Student: The target is a bacterial DUF427 domain-containing protein: MEPLGRVTAHPSGVTLEKRYRAVWNGAVVAESTDTVVVDGNHYFPLAGVRMENLRASTSHTTCYWKGEASYYDVVVGDRVNKDAAWYYPDPSPAAARIKDRVAFWHGVKVESAEPSAK

The starting binder is a nanobody: QVQLVESVGGLVQPGDSLRLSCAASGPTFSKIGVAWFRQVPGKEREFVSHISPGGHTNYADSVEGRFTISRDSAKRTVYLQMNTLAPEDTAAYYCAAIGPGPSFSYSPEWYESWGQGTLVTVSS

A model of the two together, with the target as the first chain:
Amino acid sequence: MEPLGRVTAHPSGVTLEKRYRAVWNGAVVAESTDTVVVDGNHYFPLAGVRMENLRASTSHTTCYWKGEASYYDVVVGDRVNKDAAWYYPDPSPAAARIKDRVAFWHGVKVESAEPSAK
Amino acid sequence: QVQLVESVGGLVQPGDSLRLSCAASGPTFSKIGVAWFRQVPGKEREFVSHISPGGHTNYADSVEGRFTISRDSAKRTVYLQMNTLAPEDTAAYYCAAIGPGPSFSYSPEWYESWGQGTLVTVSS
Repeated sequence: MEPLGRVTAHPSGVTLEKRYRAVWNGAVVAESTDTVVVDGNHYFPLAGVRMENLRASTSHTTCYWKGEASYYDVVVGDRVNKDAAWYYPDPSPAAARIKDRVAFWHGVKVESAEPSAK
Repeated sequence: QVQLVESVGGLVQPGDSLRLSCAASGPTFSKIGVAWFRQVPGKEREFVSHISPGGHTNYADSVEGRFTISRDSAKRTVYLQMNTLAPEDTAAYYCAAIGPGPSFSYSPEWYESWGQGTLVTVSS
């Protein structure tokens, strides 16, 4: 049974935090209850990222409001998904809250890890 | 993958306005950035304008102040309003989508989905 996430007490009740995970080629490469959502993408804190599944890429892109993105390839076994993860090591002020967080695309599925039972 | 369809362009006079639309199909409209590029035969595609999923906008210097990009989530459509058109704006115009994922690049190669292009001619 998967946990429902960390329970955070509130004066009027109990709040459950959603757990998200990034999955590619049968492996969970990141998981956290502390993602930040920007432009519909979940940005995972480094503590929730499996760095052994990431390989530094020389690719960069520049966003006019977030700054320069750096990339990782996602590696699972002998399979490589080039530039499938990105992060902003030095973001513009408007994007400060995603600094060093890692987001995923290119077939890496980001999904909630909700329990299947009621 | 999102599929993109541009509106019909046109032949106009210098100083005229024209509005292009880019209709998107597929489940991810709210997570894609959309750019307009343009191309004169024999040259590389040139960045014109971009709008992020969250509505941030950017323009090439040559069009800033004359062109306006917008998006309508209900119609799943991005618009390019082109005012004060000049002969230098004559080109094939393409909309392109990036994402889900990174929502912007100046470089065409990062865009995974492209419209078929529409010709805008400003008479000289």

How does it sit on the target?

Tutor: The structures and binding outcomes here all come from computer prediction rather than measurement. Numbering runs sequentially along each chain, without an antibody scheme. In the binder's CDR2 loop, His50, His56 and Asn58 gather around target Tyr64, while Pro53 and Gly54 meet target Asp39. In CDR3, the Gly101 backbone hydrogen-bonds to target Asn41, and Pro102 nestles against the target's aromatic Tyr71, Trp86 and Trp105. Binder Phe104 and Trp110 add further packing.

Student: The first step is p.Asn58Lys, in CDR2. How does it fare?

Tutor: It outperforms the start in silico and becomes the running best. Lysine lies against target Tyr64 as asparagine did, and its longer chain may cover the ring better. The gain comes even though binder Ser103 loses a hydrogen bond to target Asp39.

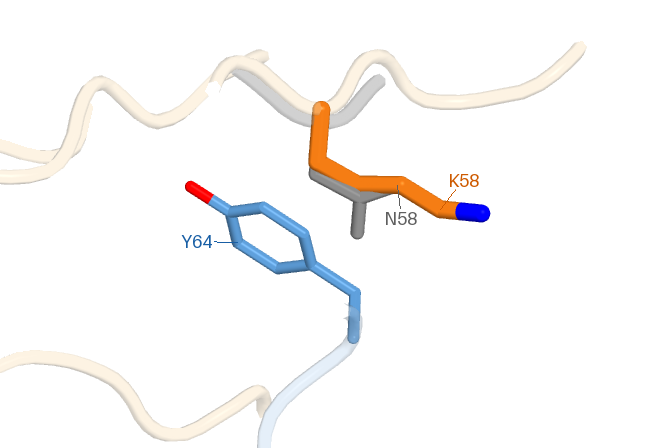
The p.Asn58Lys substitution beside target Tyr64, with the old side chain gray, the new one orange and the target blue. Each close-up shows one of several predicted models, with close polar atoms joined by dashes; a bond that most other predictions lack is treated as absent in the text.

Student: What about p.Lys31Thr, in CDR1?

Tutor: It underperforms the running best in silico, so Lys31 stays. Either residue touches target Gly40, but contacts elsewhere disappear: binder Ile98 with target Trp105, binder Trp110 with target Ser59, and binder Glu112's hydrogen bond to target His106. The cost may therefore be indirect.

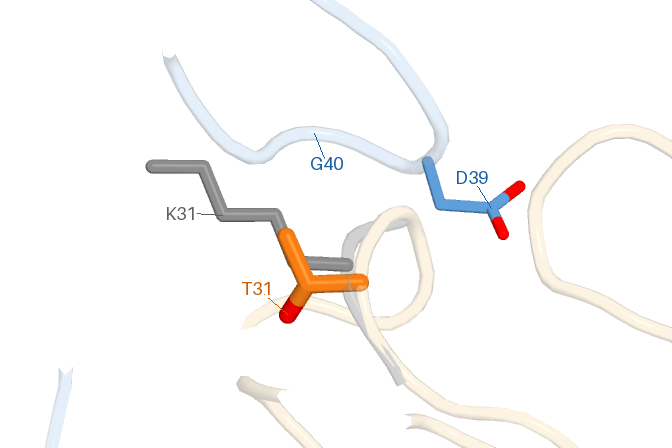
The p.Lys31Thr substitution with target Asp39 and Gly40.

Student: And p.Lys58Met together with p.Phe104Trp and p.Glu112Leu in CDR3?

Tutor: The trio is predicted to diminish binding sharply and is dropped. Met58 still meets target Tyr64, and Trp104 keeps phenylalanine's contacts with target Cys63 and Tyr64. Leucine cannot supply glutamate's hydrogen bond to target His106, and binder Ile98 and Trp110 both give up packing. No single substitution can be blamed.

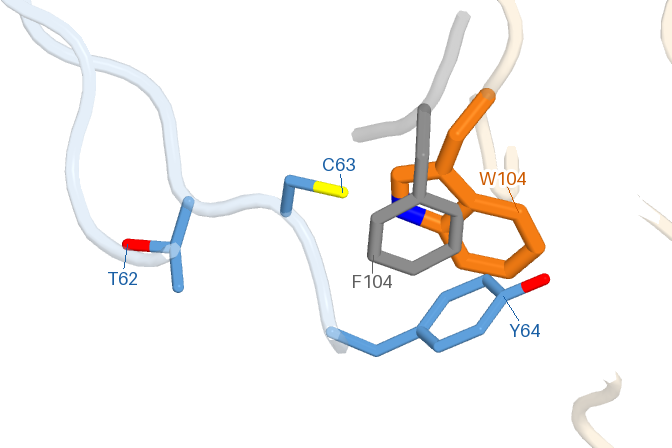
The p.Phe104Trp substitution with target Thr62, Cys63 and Tyr64.

Student: What does p.Gly101Arg do in CDR3?

Tutor: In silico it underperforms by a wide margin, and Gly101 remains. Arginine reaches target Trp105, but the backbone hydrogen bond to target Asn41 is gone, along with contacts from binder Ile98, Trp110 and Glu112. Glycine's small size and flexibility probably let the backbone approach closely enough to make that bond.

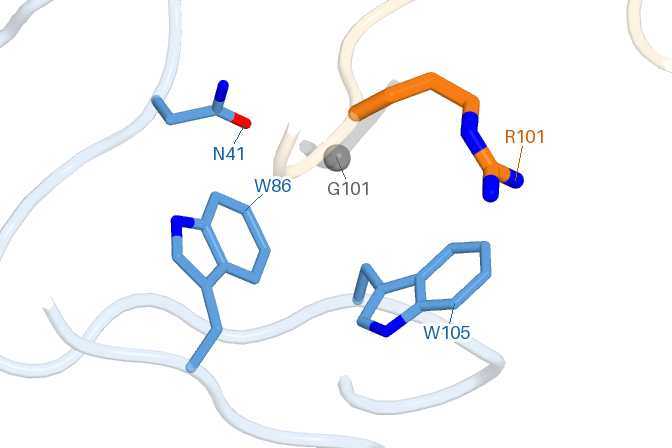
The p.Gly101Arg substitution with target Asn41, Trp86 and Trp105.

Student: And next door, p.Pro100Met?

Tutor: Predicted binding diminishes, so Pro100 is kept. Proline only grazes target Asn41 and Trp105, whereas methionine makes a backbone hydrogen bond to that asparagine. The contacts don't explain the result; perhaps proline's rigidity helps shape the loop.

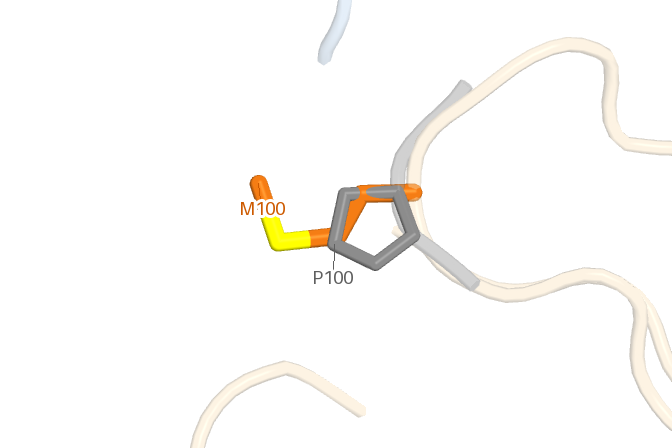
The p.Pro100Met substitution in close-up.

Student: How about p.Ser30Gly, p.Pro53Tyr and p.Pro102Asp, one in each CDR?

Tutor: They underperform heavily in silico, and none is retained. The variant cannot be placed reliably on the target. Binder Ser30 had no lasting contact, but Pro53 rested on target Asp39 and Pro102 on the aromatic cluster. A charged aspartate plausibly suits those rings poorly, though this step doesn't isolate it.

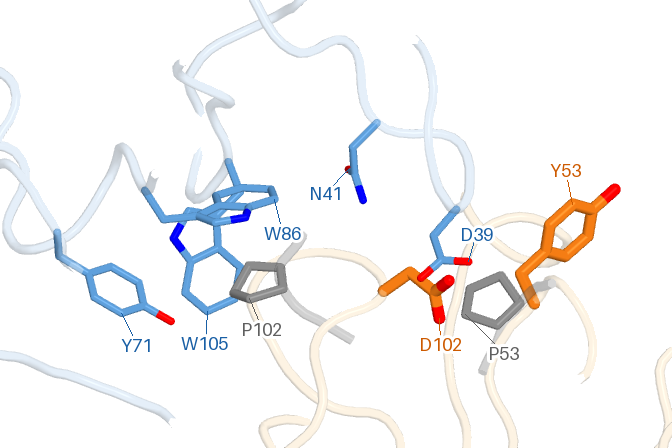
The p.Pro102Asp and p.Pro53Tyr substitutions, overlaid on the earlier pose, with target Asp39, Tyr71, Trp86 and Trp105.

Student: What comes of p.Ile98Phe, in CDR3?

Tutor: It is about level with the running best in silico, which keeps Ile98. Both hydrophobic side chains lean on target Trp105, and the ring brings no evident advantage.

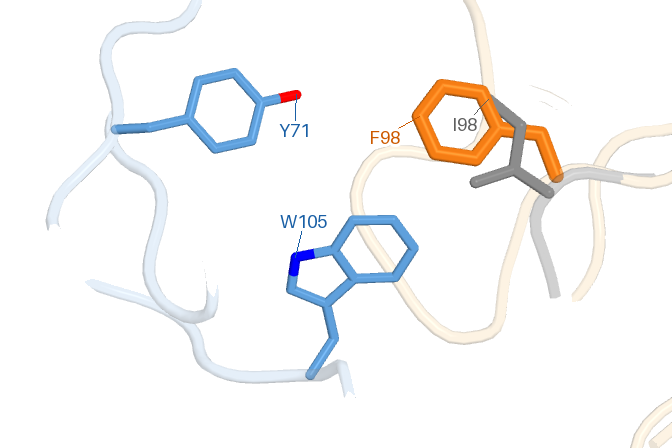
The p.Ile98Phe substitution with target Tyr71 and Trp105.

Student: Suppose p.Ser52Tyr and p.His56Val in CDR2 come with p.Ile98Met?

Tutor: That set is predicted to diminish binding greatly and is discarded. No dependable arrangement emerges, so the new contacts are unknown. Previously, binder Ser52 skimmed target Asp39, Tyr64 and Trp65, binder His56 lay against the latter two, and binder Ile98 met target Trp105. Tyrosine might crowd the space serine occupied, but the three effects can't be separated.

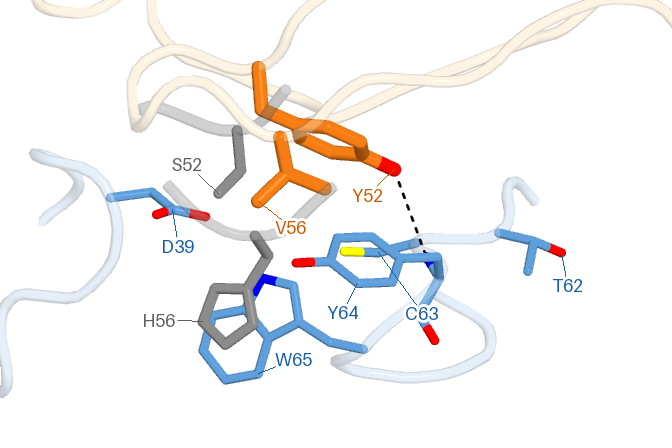
The p.Ser52Tyr and p.His56Val substitutions with target Asp39, Tyr64 and Trp65.

Student: What of p.His56Asn, p.Phe104Tyr and p.Trp110Phe, across CDR2 and CDR3?

Tutor: This combination underperforms severely in silico and isn't carried forward. Asn56 keeps the backbone hydrogen bond to target Tyr64 but stops packing against it. Tyr104 trades target Cys63 for Asp39, and the smaller Phe110 loses tryptophan's hold on target Ser59, Thr61, Tyr71 and Trp105. The binder shifts, forming hydrogen bonds to target Asp39 and Tyr88 that apparently don't make up for the losses.

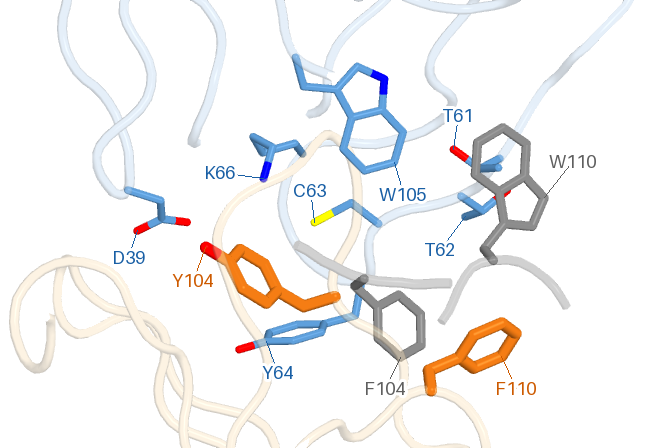
The p.Phe104Tyr and p.Trp110Phe substitutions with target Asp39, Thr61, Cys63, Tyr64 and Trp105.

Student: How does p.Ile98Tyr compare?

Tutor: It underperforms in silico, leaving Ile98 in place. Tyrosine preserves the contact with target Trp105 and adds a hydrogen bond to target Tyr71, so the contacts alone don't account for it. One possibility is that taking the hydroxyl out of water costs more than the bond returns.

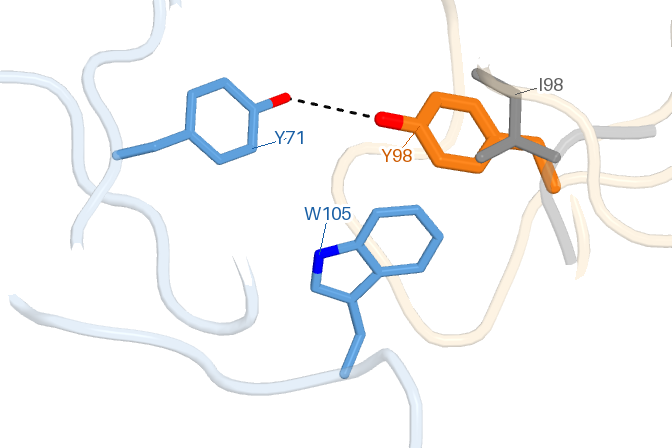
The p.Ile98Tyr substitution with target Tyr71 and Trp105.

Student: And p.Ser52Thr in CDR2, with p.Pro102Lys and p.Tyr106His in CDR3?

Tutor: Predicted binding diminishes steeply, and the running best stands. The variant has no trustworthy placement. Binder Ser52 and Tyr106 only brushed the target, while Pro102 sat against its aromatic cluster. That makes a charge at binder position 102 a suspect again, though it comes with other substitutions.

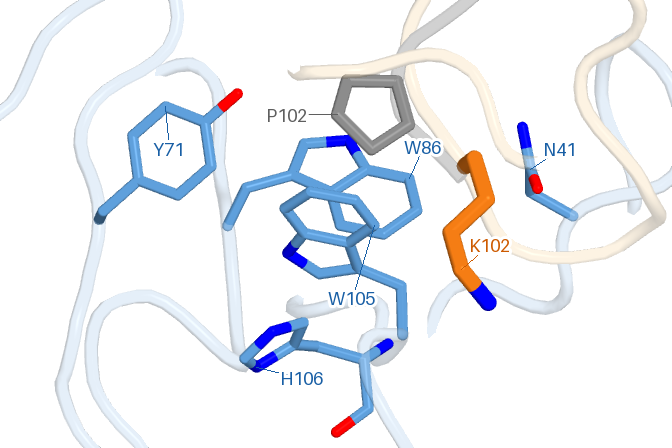
The p.Pro102Lys substitution with target Tyr71, Trp86 and Trp105.

Student: What happens with p.His56Ile in CDR2, plus p.Ser105Glu and p.Glu112Ala in CDR3?

Tutor: Together they are predicted to boost binding, and all three enter the running best. Ile56 keeps histidine's backbone hydrogen bond to target Tyr64 and its packing against Tyr64 and Trp65, rings that suit a hydrophobic partner. Binder Ser105 scarcely reached target Thr61, but glutamate lies along target Cys63 and Tyr64 and hydrogen-bonds to the latter's backbone. Binder Tyr106 also settles against that tyrosine.

Ala112 gives up the bond to target His106, and binder Gly54, Ile98 and Phe104 lose their contacts with target Asp39, Trp105 and Cys63, respectively. Fuller engagement around target Tyr64 may outweigh this, but the credit belongs to the set.

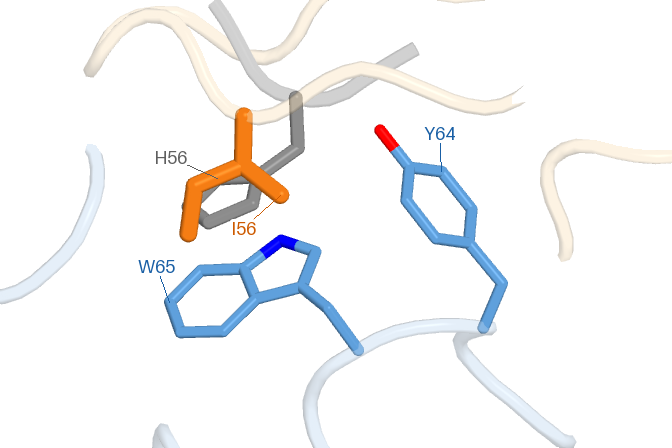
The p.His56Ile substitution with target Tyr64 and Trp65.

Student: What does p.Ile98Pro do to that design?

Tutor: It outperforms the running best in silico and takes its place. Ile98 no longer had a stable contact, whereas proline rests on target Asp39 in a shifted pose. CDR1 closes on that aspartate too: binder Lys31 bonds to it backbone to backbone, Ile32 packs against it, and Gly33 adds a backbone hydrogen bond. In exchange, binder Pro53 leaves target Asp39, and target Tyr64 loses binder Glu105's hydrogen bond and Tyr106's packing. Proline may constrain CDR3 in a way that favors this seating.

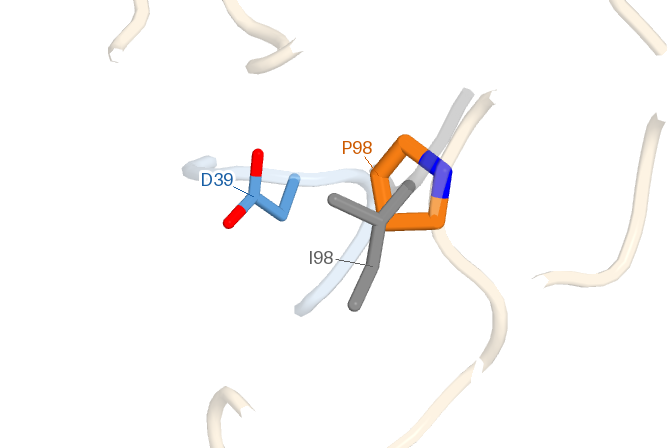
The p.Ile98Pro substitution with target Asp39, the old binder overlaid on the new pose.

Student: And p.Gly33Phe, in CDR1?

Tutor: It is predicted to diminish binding drastically, so Gly33 stays. Glycine's backbone was bonded to target Asp39, and with phenylalanine no convincing complex forms. Such a close approach probably leaves no room for a ring.

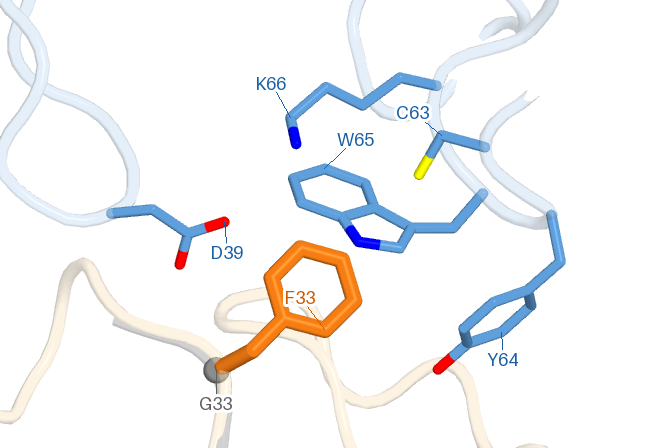
The p.Gly33Phe substitution, overlaid on the earlier pose, with target Asp39, Tyr64 and Trp65.

Student: How does p.Pro102Leu fare on its own?

Tutor: It underperforms greatly in silico, and Pro102 is retained. The binder adopts a different pose, with leucine on target Thr61 instead of Tyr71, Trp86 and Trp105. Hydrophobicity alone seems insufficient: proline's compact ring probably both fits the aromatic faces and holds the loop's turn.

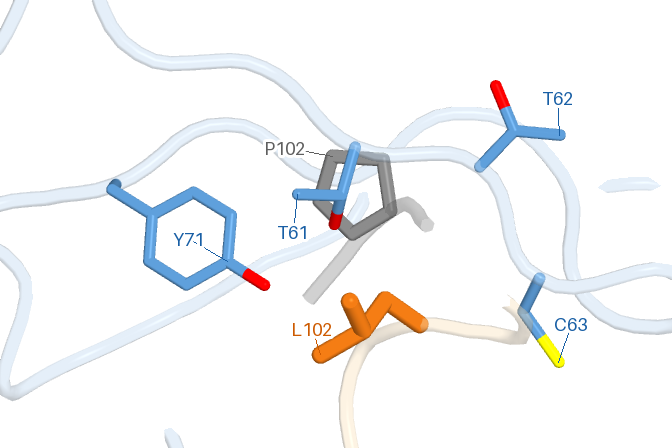
The p.Pro102Leu substitution with target Thr61, Thr62, Cys63 and Tyr71, the old binder overlaid on the new pose.

Student: What about p.Gly99Leu, also in CDR3?

Tutor: Modelled binding diminishes, so glycine remains. Gly99 lightly touches target Asp39 and Asn41, and leucine only the former. Binder Trp110 gains target Trp105, while binder Ser103 comes off target Cys63. With so little direct contact, an effect on loop shape is a reasonable guess.

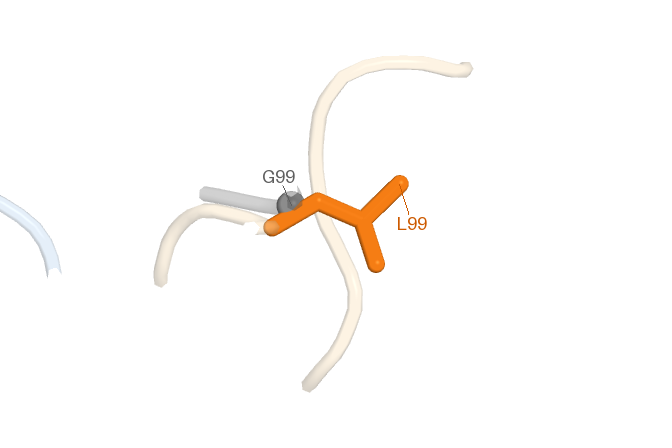
The p.Gly99Leu substitution in close-up.

Student: And p.Glu105Ser, restoring the starting CDR3 residue?

Tutor: The reversal underperforms in silico, and Glu105 is kept. In this pose glutamate lies against target Tyr64 and hydrogen-bonds to target Trp65; serine makes no lasting contact. Binder Phe104 moves from target Thr61 to Tyr64, and binder Trp110 picks up target Trp105, without compensating. This isolates a contribution from glutamate, probably through its reach and its ability to accept a hydrogen bond.

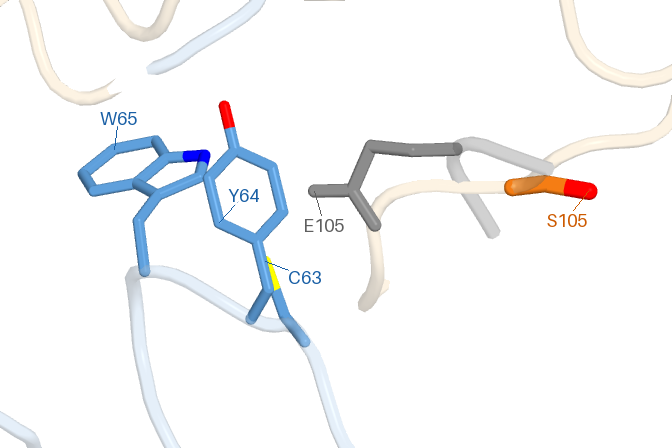
The p.Glu105Ser substitution with target Cys63, Tyr64 and Trp65.

Student: Which design comes out best overall?

Tutor: The one carrying p.His56Ile, p.Asn58Lys, p.Ile98Pro, p.Ser105Glu and p.Glu112Ala. It far outperforms the start in silico, with a confidently predicted interface. Its sequence is: QVQLVESVGGLVQPGDSLRLSCAASGPTFSKIGVAWFRQVPGKEREFVSHISPGGITKYADSVEGRFTISRDSAKRTVYLQMNTLAPEDTAAYYCAAPGPGPSFEYSPEWYASWGQGTLVTVSS

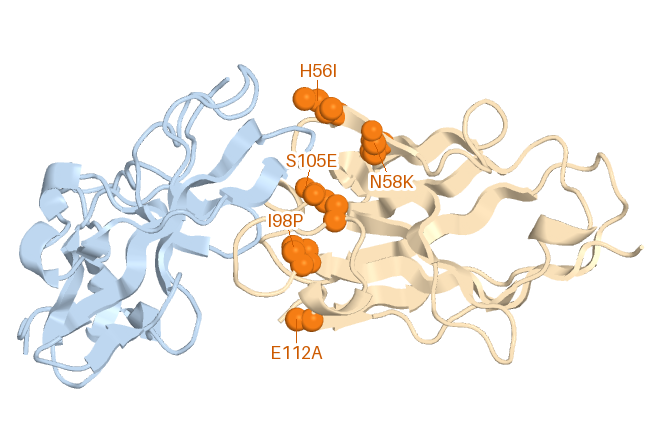
The whole final complex, with the target pale blue, the binder pale orange and side chains that differ from the start as orange spheres.

Student: So what does this target want from a binder?

Tutor: The predictions favor engaging three areas. At target Tyr71, Trp86 and Trp105, they favor a compact proline at binder position 102, with Gly101 offering its backbone to target Asn41. Binder Gly99 and Pro100 seem to support that loop despite making little contact.

Around target Tyr64 and Trp65, they favor side chains that can lie along rings, backed by hydrogen bonds. Binder Ile56 and Lys58 provide packing, while His50 and Glu105 provide both. Of these, Lys58 and Glu105 have support from single substitutions.

At target Asp39, they favor a close approach by the CDR1 backbone, with binder Lys31 retained, a tiny Gly33, and Pro98 alongside.

They argue against bulk at binder positions 33, 99 and 101 and against replacing Pro102. Less certainly, since those substitutions came in groups, they disfavor enlarging Ser52 or shrinking Trp110. An extra hydrogen bond alone doesn't ensure better predicted binding; loops shaped to meet all three areas appear to matter more.